# Reshaping a minibinder against a deazaflavin-dependent nitroreductase

The target was a deazaflavin-dependent nitroreductase family protein from Segniliparus, possibly a single domain of it: MAEGAYIFPKWFDRLQVTFMNPLVVKAAPYLPGFAQVVHKGRTSGKTFRTPVNPVQTKGRFVATLGHGTYTDWVRNLIAAGEGEVRFLGRSHRISNFRIVPPGDPGAGLPYIARKALKRIAVFTADID

The starting design was a helical minibinder of 83 residues: PEISAEEMHDLAEEYNDADDPKEIKRLQKKMAKYAKRMNLEDYAKYLRKIDPNGSETQAMVVATLMVGIGALFAAEAAEDDDD

Computed backbone of the complex, before any changes:
Amino acid sequence: MAEGAYIFPKWFDRLQVTFMNPLVVKAAPYLPGFAQVVHKGRTSGKTFRTPVNPVQTKGRFVATLGHGTYTDWVRNLIAAGEGEVRFLGRSHRISNFRIVPPGDPGAGLPYIARKALKRIAVFTADID
Amino acid sequence: PEISAEEMHDLAEEYNDADDPKEIKRLQKKMAKYAKRMNLEDYAKYLRKIDPNGSETQAMVVATLMVGIGALFAAEAAEDDDD
């Protein structure tokens, strides 16, 4: 699947097909190639956890916005001004959110992010 | 030494930041080789250190999955290089 395959690693598709066990799904934020955004609903105030695929996690947090620029988790983070991302078993505070629009050359961003910017937006954040 | 659990975790972090297709394949192969010799209990203990809210059962599930992912990495890395 061109869209799904390029957003997720190929091994993740094989894992999902083979292991739809809830414990495996809960393990995903600890696995290479994944992160989990923890965000608070703008209206409800409830905490939500949304899996995302980072393209950079060292120095800053960078993720592609393959499901649209202003999805709930993006809007929730922007409204709060701060949030949390979890990857490889660790939690990190994030802040200073930016959205790089499609078509931007993405100078200074990772290669994968620059390729994605030809079609979709990219989200960046500072890791505190 | 117990560096092996931390080293596998560091490799996973490098994989999360890998930006070049050749580097990604190199990391997949390295992680696959390491996963074959990884001590599951040591890795699970390391995970519980870094995530104190995680359960013992979840840490062992993740450690077991890392071994399986290593095998998948080996297969994926070899798939296009067989030309």

The site on the target included a largely hydrophobic surface formed by helical Trp11, Leu23, Val24 and Ala27 and the loop from Tyr30 to Phe34. Around it lay Leu88, Thr57, Tyr111 and the basic residues Lys10, Arg14, Lys58, Arg86 and Arg90. The binder approached mainly with helices 1 and 4 and the loop following helix 3.

All structures and binding outcomes here are predictions from modelled complexes, not measurements.

## Round 1: N16K, V61G, E79N

With N16K, V61G and E79N, the design ranked far worse than the start, and the substitutions were dropped. Binder Asn16 had hydrogen-bonded to the backbone of target Gly33. On helix 4, Val61 had grazed target Leu23, and Glu79 had formed a salt bridge with target Arg14. The variant could not be placed reliably, so its contacts were unknown. Losing the acid or putting a flexible glycine into a helix could each have hurt.

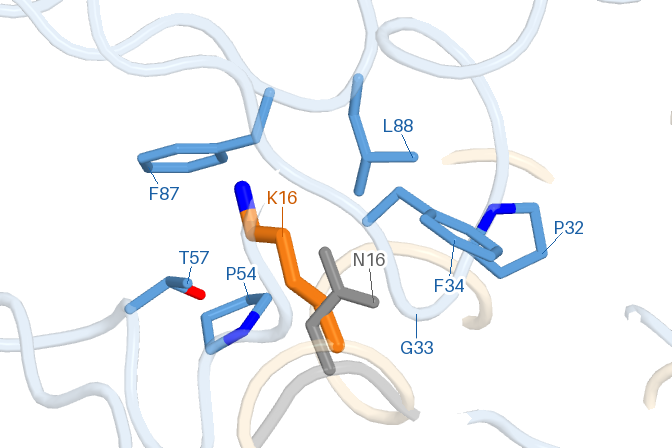
N16K laid onto the earlier pose near target Gly33, Thr57 and Leu88, with the old side chain gray, the new one orange and target residues blue. In every panel, a dashed line is a polar contact in that particular model; the text goes by what most predictions agree on, which may be fewer bonds.

## Round 2: E13K, N16A

E13K and N16A, both in helix 1, gave a design expected to be a much weaker binder. Binder Glu13 had rested against target Leu88, and alanine at position 16 could not offer asparagine's side-chain hydrogen bond to target Gly33. The binding geometry was again uncertain, leaving the charge reversal and the shortened side chain as joint suspects. Neither was kept.

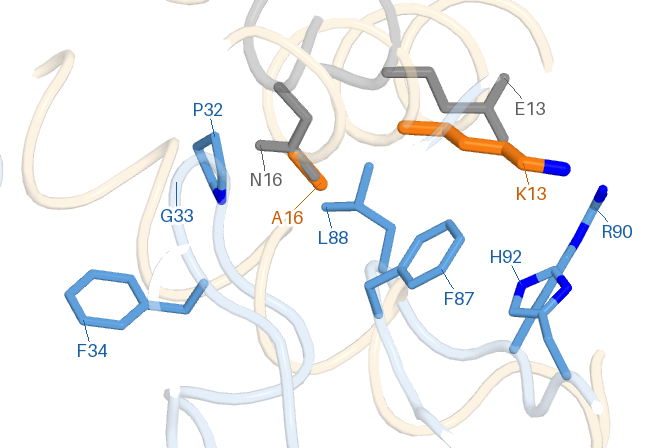
N16A and E13K laid onto the earlier pose near target Gly33, Leu88 and Arg90.

## Round 3: E6K, G54P

The pair E6K and G54P ranked better, and became the best design so far. Binder position 6, in helix 1, had no lasting contact with the target as either residue. In the loop before helix 4, Gly54 had also lacked one, whereas Pro54 lay against target Tyr30. Binder Met66 additionally reached target Leu31. Proline rings sit well on aromatic faces and stiffen loops, which may explain the gain, although E6K could have contributed.

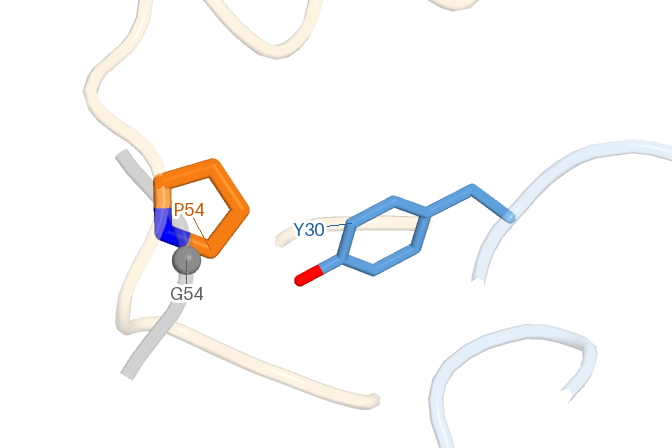
G54P beside target Tyr30.

## Round 4: Y15Q, E79Q

After Y15Q and E79Q, the modelled interface deteriorated sharply, and both were discarded. Binder Tyr15, in helix 1, had hydrogen-bonded to target Trp11 and pressed against it, Pro32 and Gly33. Glutamine only brushed the latter two. Binder Gln79 made a hydrogen bond to target Arg14, where Glu79 in the preceding model had merely grazed target Lys10. Losing the aromatic ring plausibly cost more than that bond returned.

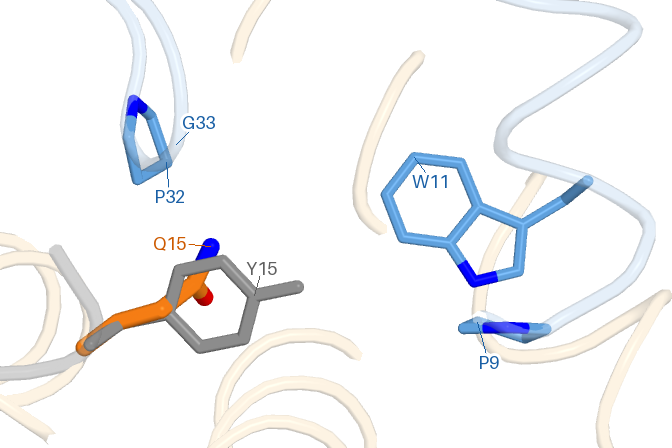
Y15Q with target Trp11, Pro32 and Gly33.

## Round 5: D19E, L65T

D19E with L65T ranked far worse and was set aside. Binder Asp19, in the loop after helix 1, had touched target Pro110 and Tyr111 and hydrogen-bonded to the backbone of Tyr111 and Ile112. The longer glutamate lost those bonds and hardly met that segment. On helix 4, Thr65 kept leucine's contact with target Leu31, but a small polar residue probably suited that hydrophobic neighbour less well.

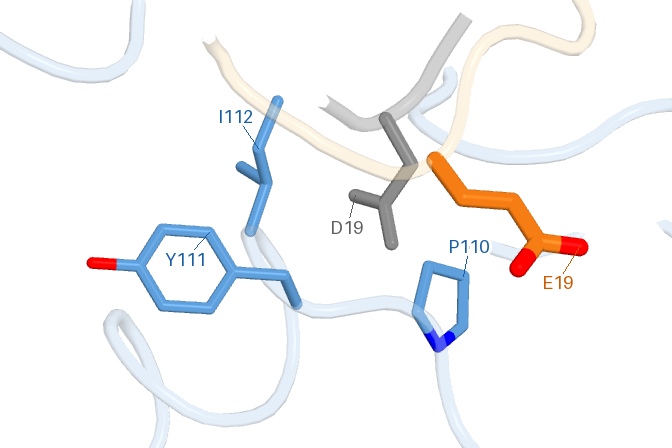
D19E near target Pro110, Tyr111 and Ile112.

## Round 6: I50H, I69V, F73S

Combining I50H, I69V and F73S produced a far weaker predicted binder, which was not retained. Binder Ile50, in helix 3, had lain against target Gly89 and Arg90. On helix 4, Ile69 had covered target Trp11, Leu31 and Pro32, and Phe73 had also met Trp11. No dependable complex emerged. Each substitution removed hydrophobic surface, so the combined loss was a reasonable explanation.

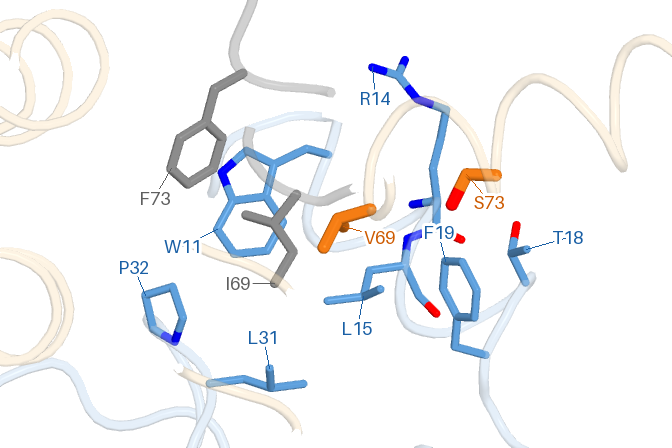
I69V and F73S laid onto the earlier pose near target Trp11, Leu31 and Pro32.

## Round 7: N16Q, D17E

N16Q and D17E each lengthened a helix 1 side chain by one carbon, and the design ranked far worse. Binder Gln16 kept the bond to target Gly33 and added contact with Thr57 and Leu88. Binder Glu17 preserved aspartate's bonds to target Thr57 and Lys58. Elsewhere, however, binder Ala12, Ile50 and Ile69 lost touch with target Leu88, Arg90 and Pro32, respectively. The extra length may have disturbed the surrounding fit, and the shorter residues stayed.

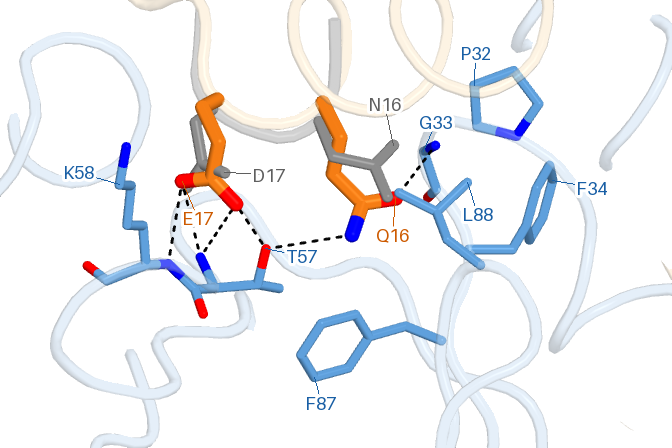
N16Q and D17E with target Gly33, Thr57, Lys58 and Leu88.

## Round 8: A12L, P54Y

A12L and P54Y yielded a design expected to bind much more weakly, and neither went forward. Binder Ala12, in helix 1, had sat against target Leu88, and Pro54 against target Tyr30. The variant had no trustworthy placement. Leucine may have crowded a space suited to alanine, while tyrosine gave up proline's restraint on the loop.

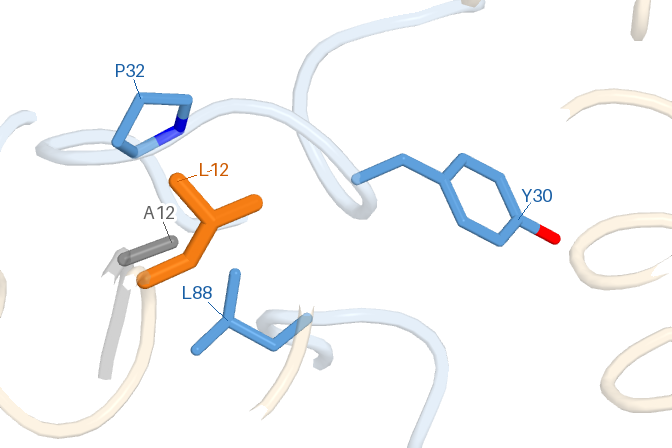
A12L near target Tyr30, Pro32 and Leu88.

## Round 9: A5G, E56P

With A5G and E56P, the modelled interface improved, making this the best design so far. Neither binder position, in helix 1 and early helix 4 respectively, consistently touched the target before or after. Binder Asn16 gained contact with target Leu88, while binder His9 lost its hydrogen bond to that residue and Ala12 lost its contact with it. Binder Tyr15 also lost its hydrogen bond to target Trp11. These contacts did not explain the improvement.

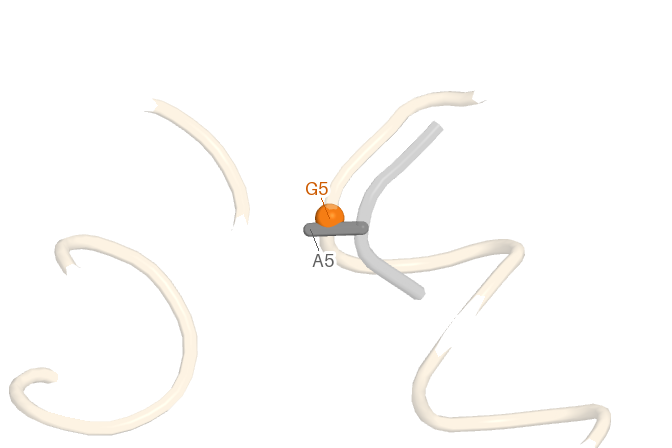
A5G, with no target residue close enough to be drawn.

## Round 10: P54L, E76D

P54L and E76D left the ranking about level, and were not adopted. Binder Leu54 rested on target Tyr30 as proline had. On helix 4, shortening Glu76 to aspartate exchanged contact with target Pro9 for contact with Trp11. Unless opposing effects cancelled, position 54 could accept another nonpolar side chain and position 76 either acid.

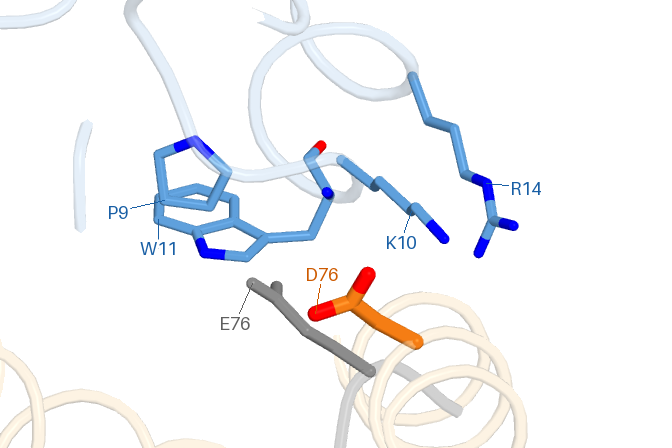
E76D with target Pro9, Lys10, Trp11 and Arg14.

## Round 11: V62H, L65F, E76L

The helix 4 substitutions V62H, L65F and E76L ranked far worse and were rejected. Binder His62 kept valine's contacts with target Ala27 and Tyr30. Binder Phe65 added target Ala27 to leucine's partners, Leu23, Val24 and Leu31. Binder Leu76 moved from target Pro9 to Trp11 and Arg14, while binder Glu79 lost a salt bridge with target Lys10. Broader contact evidently did not ensure a better fit, perhaps because the rings were too bulky or the basic patch needed the acid.

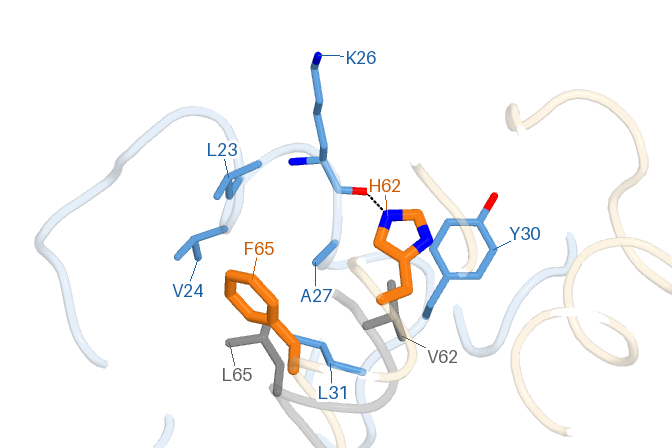
L65F and V62H against target Leu23, Val24, Ala27, Tyr30 and Leu31.

## Round 12: N16Y, I50T

N16Y together with I50T was predicted to be a far weaker binder, so both were dropped. Binder Tyr16 reached further than asparagine, bonding to the backbone of target Leu31, Gly33 and Phe34 and touching Pro32, Thr57, Phe87 and Leu88. Binder Thr50 kept target Gly89 but lost Arg90. Next door, binder Asp51 gained a backbone bond to target Gly89 but lost its hydrogen bond to Tyr30 and salt bridge with Arg86. That rearrangement may have outweighed tyrosine's new contacts.

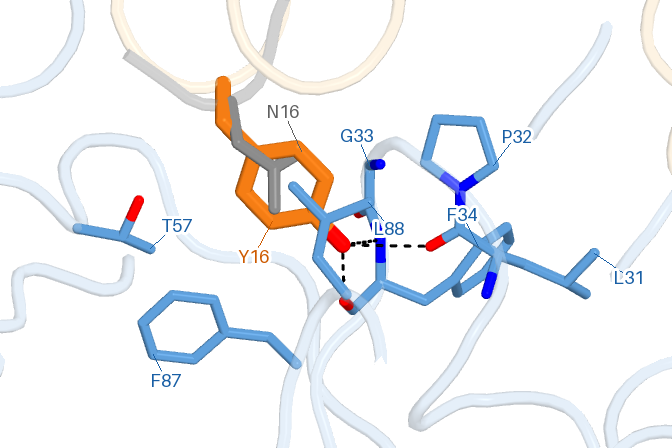
N16Y among target Leu31, Gly33, Phe34, Thr57 and Leu88.

## Round 13: A12W, Q28F

A12W and Q28F caused the modelled interface to deteriorate badly, and were discarded. Binder Ala12 had by then been lying against target Pro32, while Gln28, in helix 2, had only skimmed target Pro9 and Trp11. The variant's position on the target was unresolved. As in round 8, crowding at position 12 was plausible, but a second substitution prevented a firm conclusion.

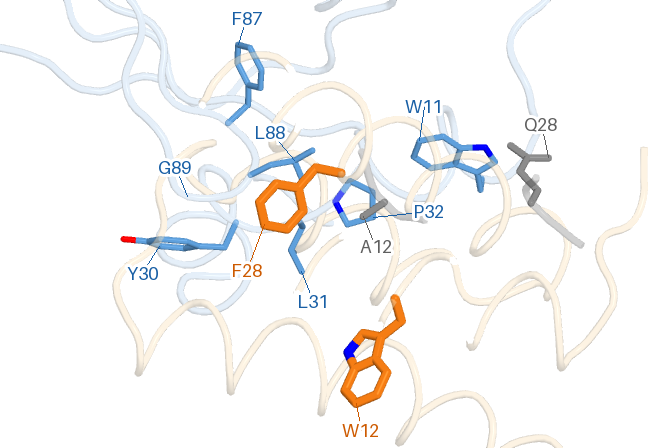
A12W and Q28F laid onto the earlier pose near target Trp11, Pro32 and Leu88.

## Round 14: L11V, Y15F, P21E

L11V, Y15F and P21E ranked better and were carried forward as the best design so far. Binder position 11, in helix 1, formed no persistent target contact, and position 21, in helix 2, touched target Tyr111 as either residue. Binder Phe15 met target Trp11 as well as Pro32, whereas Tyr15 had retained only Pro32. Since tyrosine's hydrogen bond had already gone, removing the hydroxyl may have let the ring settle better, though Y15F was not tested alone.

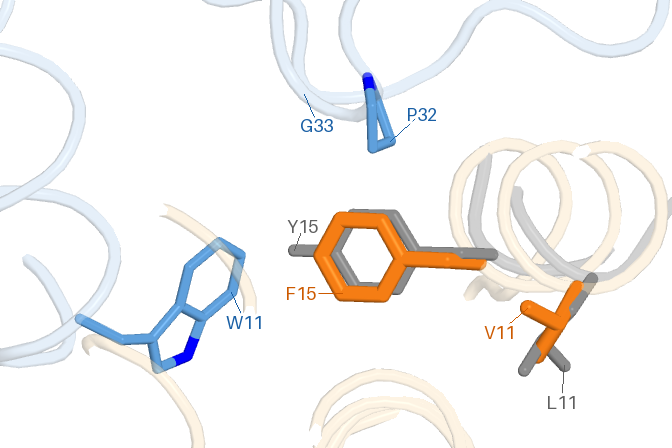
Y15F and L11V with target Trp11, Pro32 and Gly33.

## Round 15: V62R, E79R

Introducing V62R and E79R gave a much weaker expected binder, which was abandoned. Binder Val62 had fitted against target Ala27 and Tyr30, and Glu79 had formed salt bridges with target Lys10 and Arg14. No convincing arrangement was found for the variant. Arginine probably suited neither place, bringing charge to a hydrophobic contact at 62 and repulsion at 79.

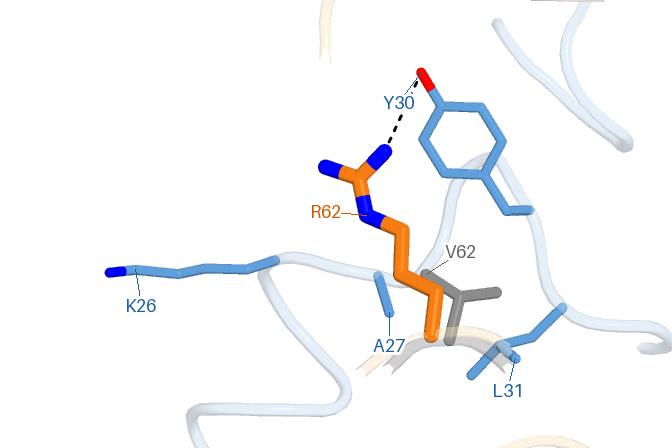
V62R near target Lys26, Ala27, Tyr30 and Leu31.

## Round 16: F15G, V61I, L72Y

The design carrying F15G, V61I and L72Y ranked far worse and was not kept. Binder Gly15 lost the ring's contacts with target Trp11 and Pro32 and only grazed Ile7. On helix 4, Ile61 touched target Leu23 as valine had, while Tyr72 kept target Trp11 but traded Arg14 for Pro9. The whole binder shifted, with its Ile24 and Gln28 leaving target Trp11. Removing the ring may have unseated it.

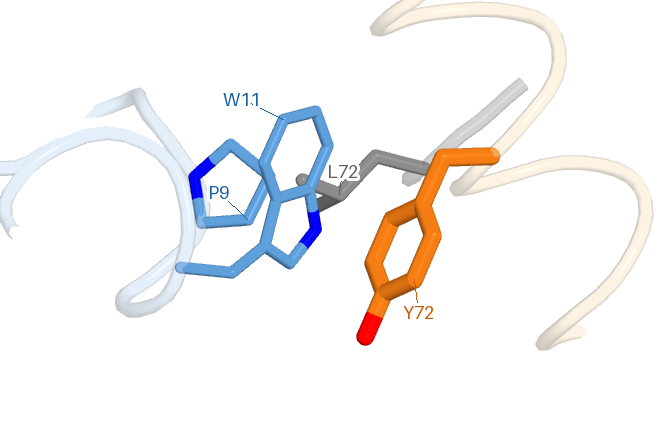
L72Y near target Pro9 and Trp11, with the old binder laid onto the new pose.

## Round 17: F15V, E79A

Under F15V and E79A, the modelled interface deteriorated markedly, and neither was retained. Binder Val15 kept target Pro32 but met Ile7 instead of Trp11, and binder Ile24 and Gln28 likewise left Trp11 for Ile7. Binder Ala79 gave up the salt bridges with target Lys10 and Arg14. Valine seemed too small to stand in for the ring, although the missing charge could also have explained the decline.

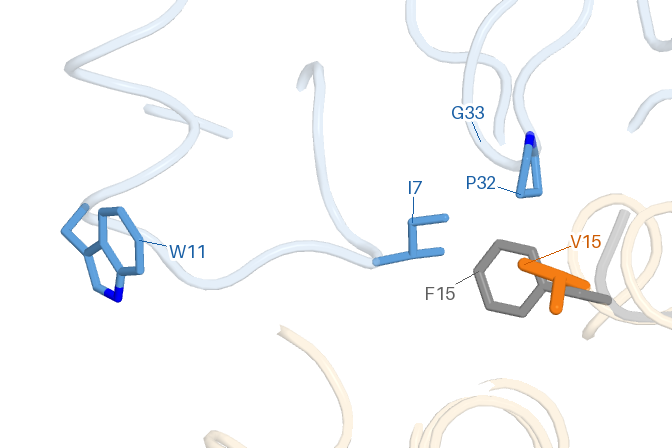
F15V with target Ile7, Trp11 and Pro32.

## Round 18: F15Y, I69W, A75E

F15Y, I69W and A75E ranked far worse and were left out. Binder Tyr15 kept target Pro32 but lost Trp11. Binder Trp69 touched target Leu15 and Pro32 in place of isoleucine's Leu31 and Phe34. Further along helix 4, Glu75 formed a salt bridge with target Arg14, which alanine had scarcely reached. Meanwhile, binder Val62 lost target Ala27 and binder Leu65 lost target Leu31, suggesting that the bulky tryptophan had pried the helix away.

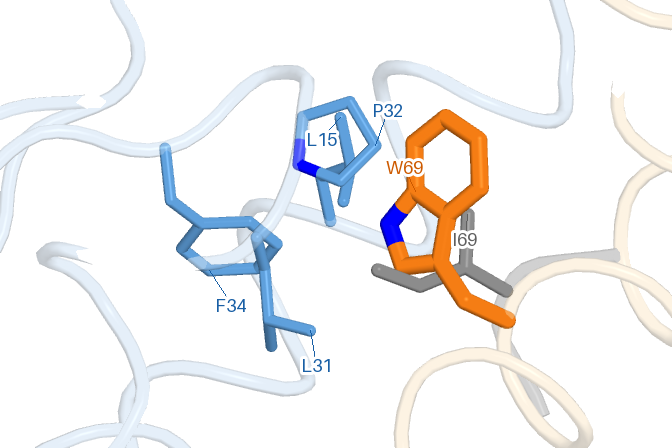
I69W with target Leu15, Leu31, Pro32 and Phe34.

## The final design

The best design overall came from round 14 and carried A5G, E6K, L11V, Y15F, P21E, G54P and E56P. It ranked far better than the start, and its interface was predicted with confidence.

Its sequence was: PEISGKEMHDVAEEFNDADDEKEIKRLQKKMAKYAKRMNLEDYAKYLRKIDPNPSPTQAMVVATLMVGIGALFAAEAAEDDDD

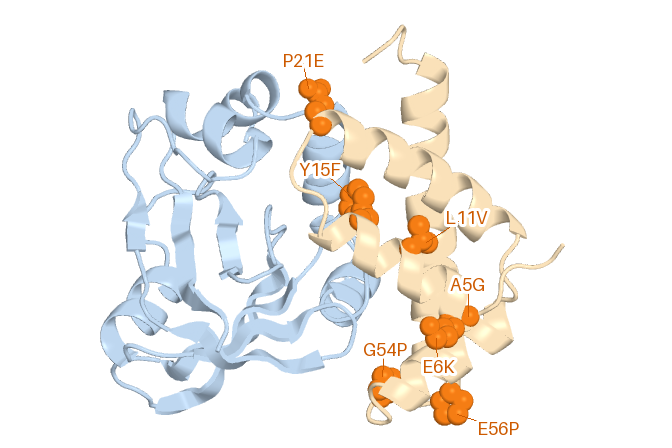
The final complex, with the target pale blue, the binder pale orange and side chains differing from the start as orange spheres.

## What this target wants from a binder

Because substitutions always came in groups, preferences at single positions are inferences. The predictions favor a closely fitted hydrophobic centre, with an aromatic ring at binder position 15, preferably phenylalanine, against target Trp11 and Pro32. Along helix 4, they favor keeping Val62, Leu65 and Ile69 over the target surface from Leu23 to Phe34, with Leu72 and Phe73 against target Trp11. Proline, or apparently leucine, suits binder position 54 beside target Tyr30.

Around that centre, the models favor a small Ala12 in the binder, Asn16 bonding to target Gly33, and Ile50 beside target Gly89 and Arg90. They also favor acids facing the target's basic residues: binder Asp51 at Arg86, and Glu79 and an acid at 76 near Lys10 and Arg14.

The predictions argue against removing the ring at binder position 15, enlarging 12, 16 or 62, resizing 65 or 69, and neutralising or reversing the charge at 79. New contacts often accompanied a worse ranking, so the models favor additions that leave the neighbouring fit intact.